The target is a DUF1801 domain-containing protein from Cyclobacteriaceae.

Target sequence: MKTESSNPVLIYLDQLDHPLKPEILKIREIIFSANPDLTEHIKWNAPSFCLEGEDKITYNLSPKKDSIQLVLHRGAKKRDLPKEKLINEDSGLLKWAANDRAVIRFTSMQEILEDETKIQEIIQKWLEVA

Starting antibody Fv, numbered sequentially along each chain: VH: QVQLQETGGGLVQPGGSMKISCVTSGFTFSNSDMSWVRQSPGKGLEWVAEIDDEDDSYTTYYAPSVKGRFTVSRDDSQNMVYLQMNNLRAEDTGIYYCAQLEVLPIPGDYWGQGTTVTVSS VL: DIVLTQTPLTLPVSPGQRATISCRASQSLENALGIYLNWYQQKPGQPPKLLVHAASILASGVPARFSGSGSGTDFTLTIHPVEPEDFATYYCQQDLEYPLTFGGGTKLEIK

Co-folded model of the target and the binder:
């Protein structure tokens, strides 16, 4: 395990000036609680979380937008689209962009805390199949 | 397979109006921001307009060169994005692409083949 | 608005050589969140295709002979070695703020 000062994601988060920074930090805790074997790095201008060397979950923190999004995906490799959505769930939290790509949008700490168990379960399911 | 197909281009006189359309398939259109980008020999690529999805209240954005003259809109039930172009000028001549200028942390960069708009006397 | 100035406008090279294309922004494209400069390739009769995201990250399927670099206001796309299929026009583009803007393009030509 790296020391905290050598982790690029922690350096990035320390320097981050974002109105929803507490929410971003809380979501990161939920992500690792769902699978502590994830690794993290900065890619695509945001924290990205990998399982077995492949990016699976990445923030979208674009300054053009005034919300934060957590993107569930299968990494940068081109792949054939699955015939159906990769996971079957009905929480109402997922906004699907494709059968293998979905987004969870966050606007407040209250939403995150109310949905914490659902978010964790969605991430667990995603990482099992993605 | 992702597909974007623009239609409606053609010849129009200066001061005239034209509406171009883009039909999409292969992705969840209602959850995507959509853009128009044009290209001319004299000016290269120029981003023209963008319309957000319903979650962002269909907010629209325009390049200064077209603001007040062009209106972007969408119909999520038909997977269509539109560009209404009024008071057209010679400098509006070009190939108009619809594009999903994708969330860049994620793979995907989808463009149509374009439709040609010619503004000429 | 952020103005992107590309140089050169036309770049003649022979296959096997190095091509270097510059993009200069009228203000920094870098903040604490990242770098907001992208590169596109366009071949005749085709729409643009994303090559590089965030100054240096190659898009999926882009060969390793392409590389992007730079920070602040000065950015470079490098192709080494140039292959015959690389003769095309290259555009930089910023996505830091609206309006999104492109550079004027650099046409890579056979010398």
């Amino acid at each position: 395990m790296k020391t905290e000062s050598s982790n690029p994601v922690l350096i990035y988060l320390d320097q981050l000036d974002h109105p929803l920074k507490p929410e971003i930090l809380k979501i990161r805790e939920i992500i690792f609680s769902a699978n502590p074997d994830l690794t993290e790095h900065i890619k695509w201008n945001a924290p990205s979380f990998c399982l077995e060397g492949e990016d699976k979950i990445t923030y979208n923190l674009s300054p053009k937008k005034d919300s934060i999004q957590l993107v569930l995906h299968r990494g940068a490799k081109k792949r054939d689209l699955p015939k159906e959505k990769l996971i079957n769930e009905d929480s109402g939290l997922l906004k699907w962009a494709a059968n293998d790509r979905a987004v969870i949008r966050f606007t407040s700490m209250q939403e995150i805390l109310e949905d914490e168990t659902k978010i964790q379960e969605i991430i667990q399911k995603w990482l099992e199949v993605a | 397979q992702v597909q974007l197909q623009e239609t409606g281009g053609g010849l129009v006189q200066p001061g005239g109006s034209m509406k171009i359309s883009c039909v999409t398939s292969g992705f969840t259109f209602s959850n995507s921001d959509m853009s128009w980008v044009r290209q001319s020999p004299g000016k290269g690529l120029e981003w023209v307009a963008e319309i957000d999805d319903e979650d962002d209240s269909y907010t629209t954005y325009y390049a200064p060169s077209v603001k007040g003259r062009f209106t972007v809109s969408r119909d999520d039930s038909q997977n269509m994005v539109y560009l209404q172009m009024n008071n057209l000028r010679a400098e509006d001549t070009g190939i108009y692409y619809c594009a999903q200028l994708e969330v860049l942390p994620i793979p995907g960069d989808y463009w149509g083949q374009g439709t040609t708009v010619t503004v000429s006397s | 608005d952020i103005v992107l100035t590309q140089t050169p406008l036309t770049l003649p090279v022979s296959p096997g050589q190095r091509a270097t294309i510059s993009c200069r922004a009228s203000q920094s494209l870098e903040n604490a969140l990242g770098i907001y400069l992208n590169w596109y390739q366009q071949k005749p009769g085709q729409p643009p295709k994303l090559l590089v995201h965030a100054a240096s990250i190659l898009a999926s399927g882009v060969p390793a002979r392409f590389s992007g670099s730079g920070s602040g206001t000065d950015f470079t796309l490098t192709i080494h070695p140039v292959e015959p299929e690389d003769f095309a026009t290259y555009y930089c583009q910023q996505d830091l703020e609206y309006p999104l803007t492109f550079g004027g393009g650099t046409k890579l030509e056979i010398k």

All structures and binding outcomes here are computed predictions, not measurements.

## Trial 1

Relative to the starting design, heavy F27->R with heavy D55->W seems to favor predicted complex formation. In CDR-H1, F27 only grazes target A97, whereas the long arginine lies against A97 and A98. In CDR-H2, position 55 trades a salt bridge to target K95 for packing on I104 and R105. Either added surface could explain the gain. This variant becomes the parent, the design that subsequent swaps build on.

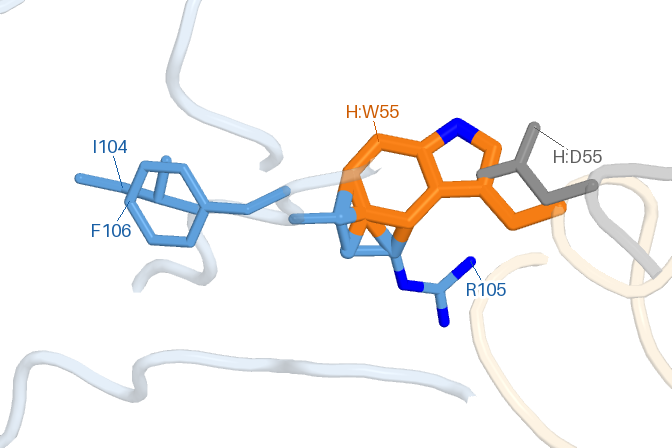
Heavy D55->W by target I104, R105 and F106, with the old side chain gray, the new one orange and the target blue. Here and below, any dashes link polar atoms that lie close in one sampled model; the text follows the consensus of the predictions, so the two can differ.

## Trial 2

The predicted effect of heavy N31->W and heavy D56->M on binding is positive. N31 rests on target K95; tryptophan extends across K95, A97, V103 and R105 and adds a backbone hydrogen bond to R105. M56 settles on target S67, which aspartate hardly reached. Broader nonpolar contact plausibly helps, and both swaps carry forward.

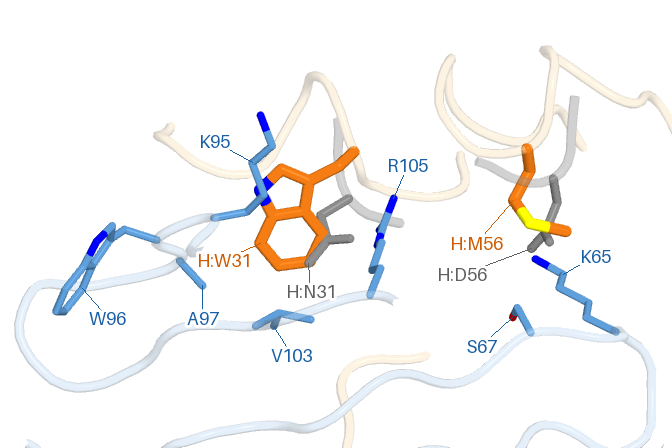
Heavy N31->W and D56->M among target S67, K95, A97, V103 and R105.

## Trial 3

With the parent as baseline, heavy D52->R plus heavy W55->A sharply lowers predicted affinity. D52 pairs with target K65. Arginine finds target D66 instead, but brings positive charge close to K64 and R105. Alanine gives up tryptophan's packing on target S67, R105 and T107. The pose shifts, and heavy D33 and E50 switch from K65 to K64. Repulsion and lost packing may both contribute.

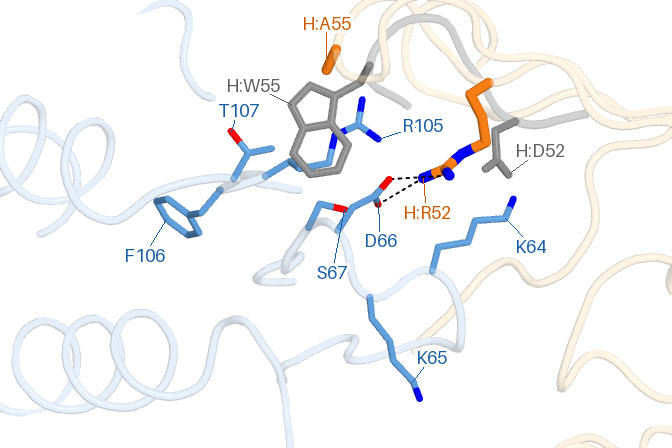
Heavy D52->R and W55->A near target K64, K65, D66 and R105.

## Trial 4

Relative to the parent, heavy W31->N with light G34->M seems to disfavor binding in the prediction. Asparagine keeps target K95 and hydrogen-bonds to the W96 backbone, but no longer covers A97, V103 or R105. In CDR-L1, M34 gains target Y12, I42 and N45, while neighboring light L33 loses Y12 and L16. The new packing apparently does not repay these losses.

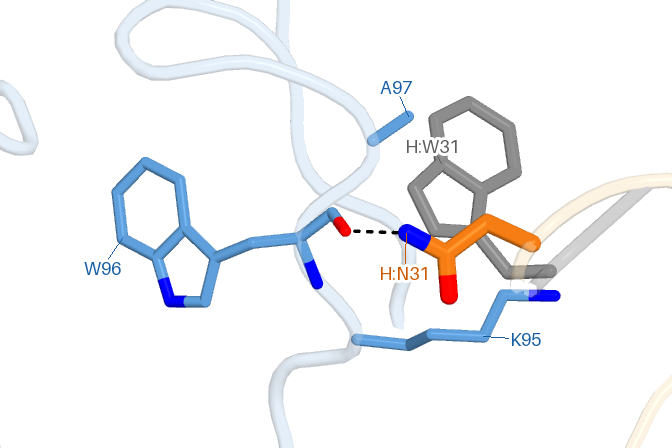
Heavy W31->N beside target K95, W96 and A97.

## Trial 5

The computed effect of heavy E102->R and light Y98->K on binding is strongly negative. Both original residues engage target K64, E102 through a salt bridge and Y98 through packing. The variant cannot be placed reliably, so its contacts are unknown, but two positive charges beside a lysine would be expected to repel it.

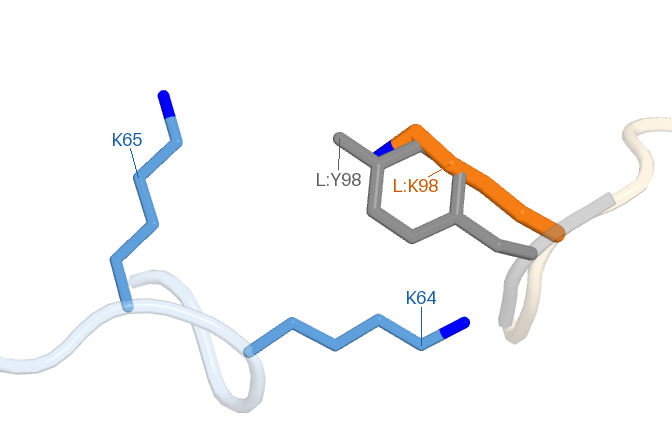
Light Y98->K with target K64 and K65.

## Trial 6

Against the parent, light I35->S plus light A59->E raises predicted affinity. Position 35 keeps its hydrogen bond to target N45, which uses the binder backbone and so needs no isoleucine. Position 59 has no consistent contact either way. Nearby, light A32 gains target L16 and light L33 gains N45, although some heavy-chain contacts lapse. CDR-L1 may sit better, but the contacts give no clear cause. Both swaps join the parent.

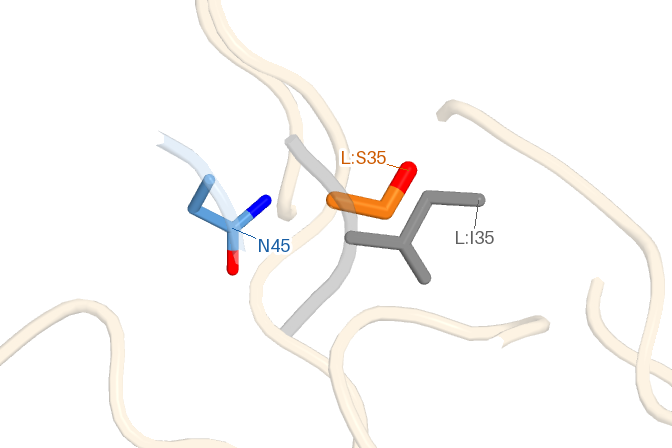
Light I35->S next to target N45.

## Trial 7

Relative to the parent, light Y36->K with light S60->A seems to strongly disfavor predicted complex formation, and no dependable pose emerges. Y36 lies against target N45 and P63, whereas S60 only brushes A76 and K78. Replacing a flat ring against proline with a flexible, charged chain is the likelier cause.

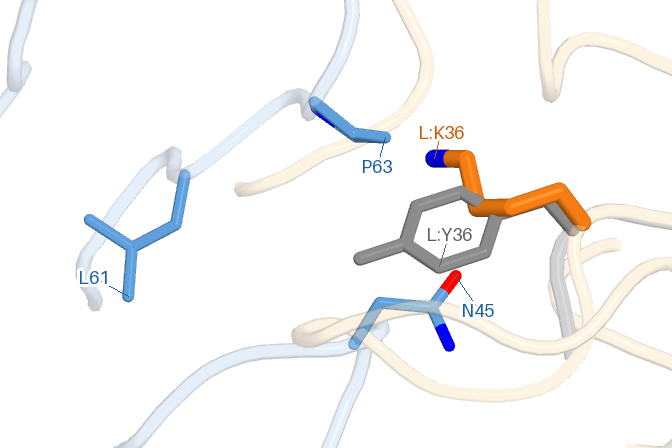
Light Y36->K, overlaid on the parent's pose, with target N45, L61 and P63.

## Trial 8

The predicted effect of light A32->S and light A54->G is a large loss of binding. A32 nestles against target Y12, Q15 and L16; serine keeps only L16 and hydrogen-bonds to the D17 backbone. Position 54 skims target N45 in both versions. The pose moves and light L33 loses N45, suggesting that even small changes can unseat this region.

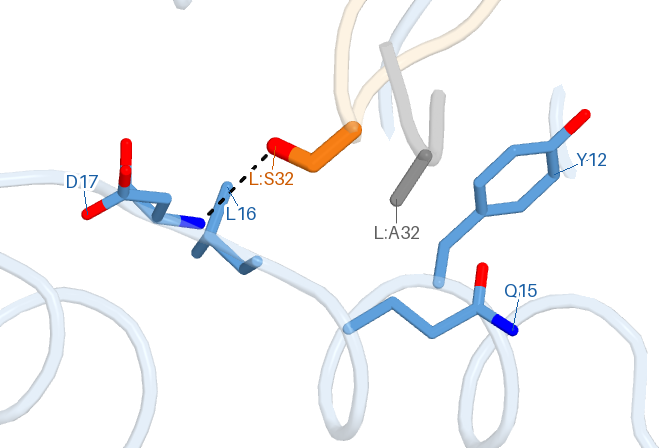
Light A32->S by target Y12, Q15, L16 and D17.

## Trial 9

With the parent as baseline, heavy D53->K plus heavy P105->S greatly lowers predicted affinity. Lysine forfeits the salt bridge to target R105 and scarcely reaches Q69. In CDR-H3, proline packs against target W44 and H73, while serine ends up loosely near A97 and R101. In the shifted pose, light I57 also leaves W44. Either the charge reversal or the lost ring could be responsible.

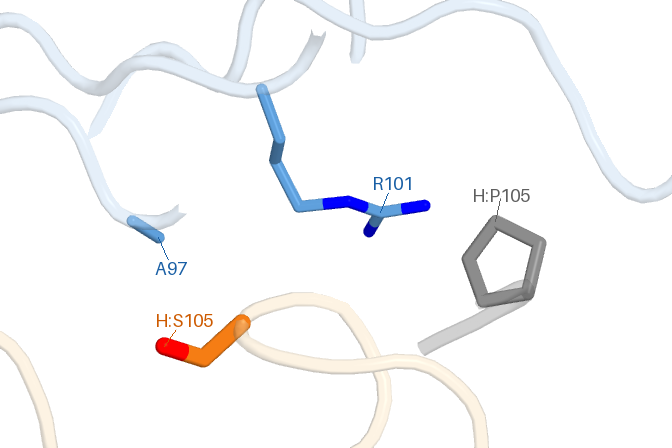
Heavy P105->S with target A97 and R101, the old binder overlaid on the new pose.

## Trial 10

Relative to the parent, heavy E102->Q with light Y36->N seems to strongly disfavor modelled binding. E102 hydrogen-bonds to target N60 in this parent, and Y36 covers N45 and P63. The variant has no trustworthy pose. Glutamine could in principle keep that bond, so suspicion falls again on losing the tyrosine, though the lost charge may matter too.

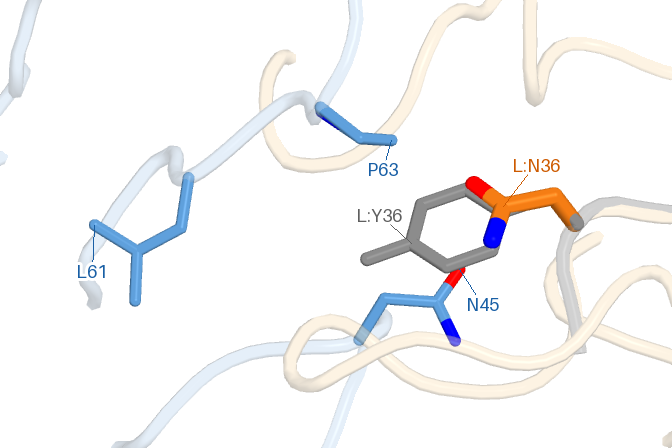
Light Y36->N, overlaid on the parent's pose, near target N45, L61 and P63.

## Trial 11

The predicted effect of heavy W55->E and heavy P107->D on binding is positive. Glutamate gives up tryptophan's contacts with target S67 and T107, but still packs on R105 and forms salt bridges with both K95 and R105. D107 retains proline's contact with target R101 and adds a salt bridge. Both acids complement a basic surface, and both enter the parent.

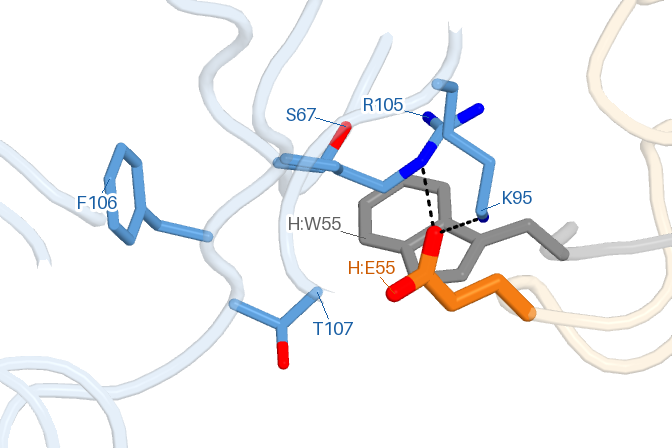
Heavy W55->E among target S67, K95, R105 and T107.

## Trial 12

Against the new parent, heavy E55->W plus light A32->G markedly lowers predicted affinity. Tryptophan regains target S67 and T107 at the cost of two salt bridges. Glycine lacks the methyl that rested on target Q15 and L16, and light L33 loses N45. The damage could come from either chain.

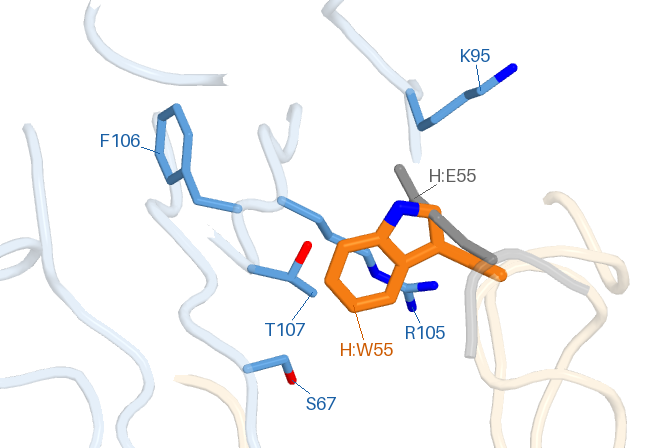
Heavy E55->W with target S67, K95, R105 and T107.

## Trial 13

Relative to the parent, heavy E55->W with light G34->S seems to strongly disfavor predicted complex formation. Tryptophan packs only on target R105, again without the salt bridges. Serine hydrogen-bonds to target N45, which glycine hardly touches, but CDR-H3 loses packing on T58, G75 and R101. One added hydrogen bond appears to be poor compensation.

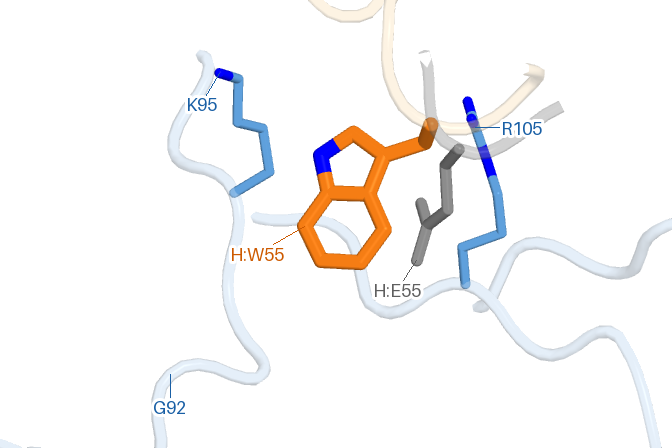
Heavy E55->W near target G92, K95 and R105.

## Trial 14

The computed effect of heavy Y58->G and light G34->S on binding is strongly negative. Position 58 makes no lasting target contact before or after. S34 again bonds to target N45, while light L33 loses L16 and N45 and heavy I106 loses H73. Glycine 34 may permit a loop shape that seats L33, or Y58 may support CDR-H2 from within.

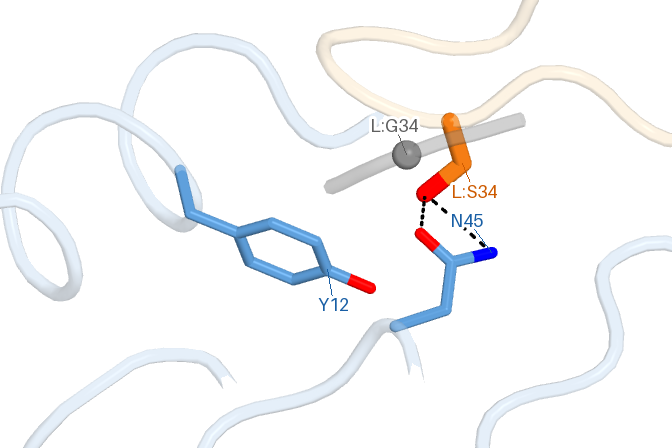
Light G34->S beside target Y12 and N45.

## Trial 15

With the parent as baseline, heavy W31->Y plus light A54->T lowers predicted affinity substantially. Tyrosine keeps target K95 but misses A97 and V103, which the larger indole spans. Threonine presses on target N45, while light L33 loses N45 and light I57 loses W44. Reduced coverage and local crowding are both plausible causes.

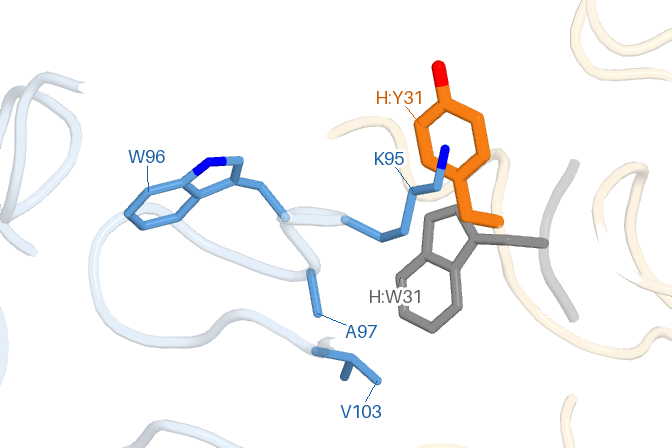
Heavy W31->Y by target K95, W96, A97 and V103.

## Trial 16

Relative to the parent, heavy P105->S with light S35->E seems to strongly disfavor predicted binding. Proline fits against target W44, T58 and V71; serine merely grazes W44. E35 preserves the backbone hydrogen bond to target N45. The clearest loss is therefore the proline's nonpolar packing, although a cost from the new charge cannot be excluded.

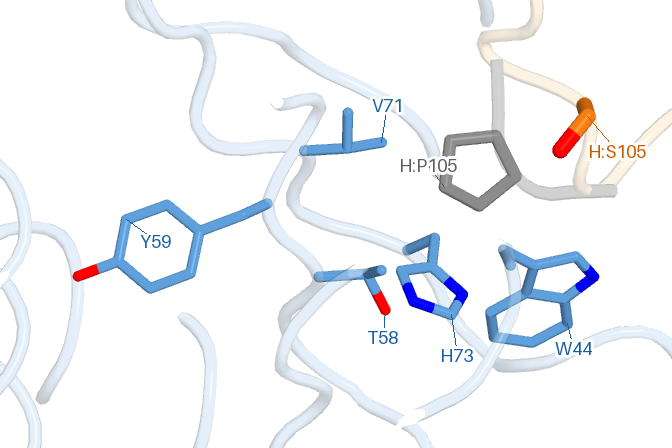
Heavy P105->S among target W44, T58, V71 and H73.

## Trial 17

The predicted effect of light G34->T and light I57->V on binding is negative. Threonine packs on target Y12 and N45 and hydrogen-bonds to N45, but light L33 loses Y12, L16 and N45. In CDR-L2, the shorter valine falls nearly out of reach of target W44. Both changes seem to sacrifice useful packing.

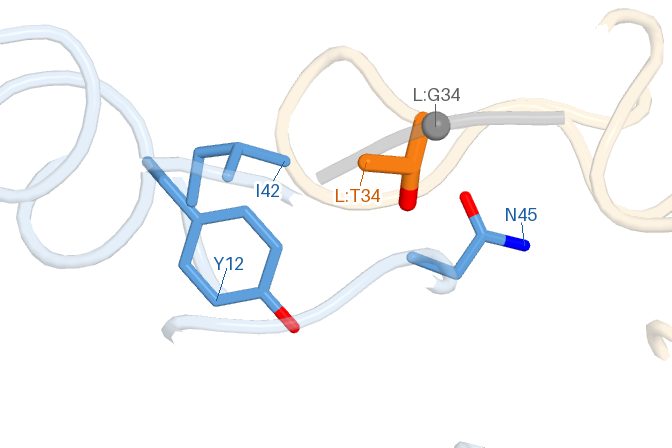
Light G34->T near target Y12, I42 and N45.

## The resulting design

The best design comes from trial 11 and is predicted to bind far better than the start, with a confidently modelled interface. It carries heavy F27->R, N31->W, D55->E, D56->M and P107->D, plus light I35->S and A59->E.

Final sequences: VH: QVQLQETGGGLVQPGGSMKISCVTSGRTFSWSDMSWVRQSPGKGLEWVAEIDDEEMSYTTYYAPSVKGRFTVSRDDSQNMVYLQMNNLRAEDTGIYYCAQLEVLPIDGDYWGQGTTVTVSS VL: DIVLTQTPLTLPVSPGQRATISCRASQSLENALGSYLNWYQQKPGQPPKLLVHAASILESGVPARFSGSGSGTDFTLTIHPVEPEDFATYYCQQDLEYPLTFGGGTKLEIK

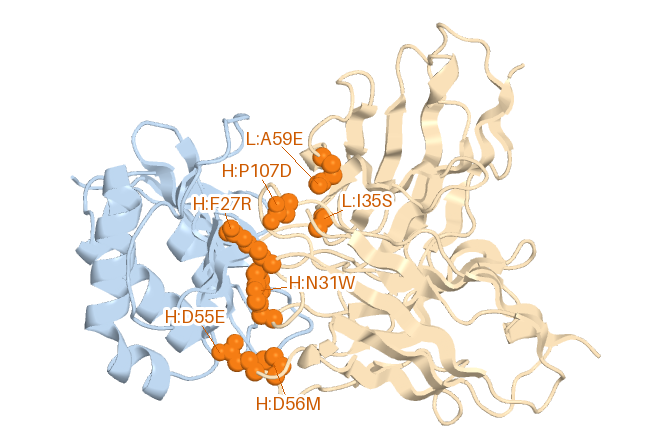
The final complex, target pale blue and binder pale orange, with side chains that differ from the start as orange spheres.

## What the target wants

Because swaps came in pairs, individual preferences are inferred. The predictions favor acids facing the target's basic residues: heavy D33, E50 and D52 at K65, heavy D53 at R105, heavy E55 between K95 and R105, and heavy D107 at R101. Tryptophan at heavy 55 appears in an early gain, but the later comparisons favor glutamate.

They also favor close packing. Heavy W31 spans target K95, A97 and V103, with the long heavy R27 and M56 side chains covering A97 and S67 respectively. Heavy P105, heavy I106 and light I57 surround target W44. Aromatic light Y36 and Y98 rest on target P63 and K64, while small light A32 and hydrophobic light L33 meet the patch around target L16.

The predictions argue against positive charges at heavy 52, 53 and 102 or light 98, and against replacing heavy W31, heavy P105 or light Y36 with smaller or more polar residues. Light G34 and A54 seem best left alone: larger residues there gain local contacts, but every such variant loses packing elsewhere and is predicted to bind less well.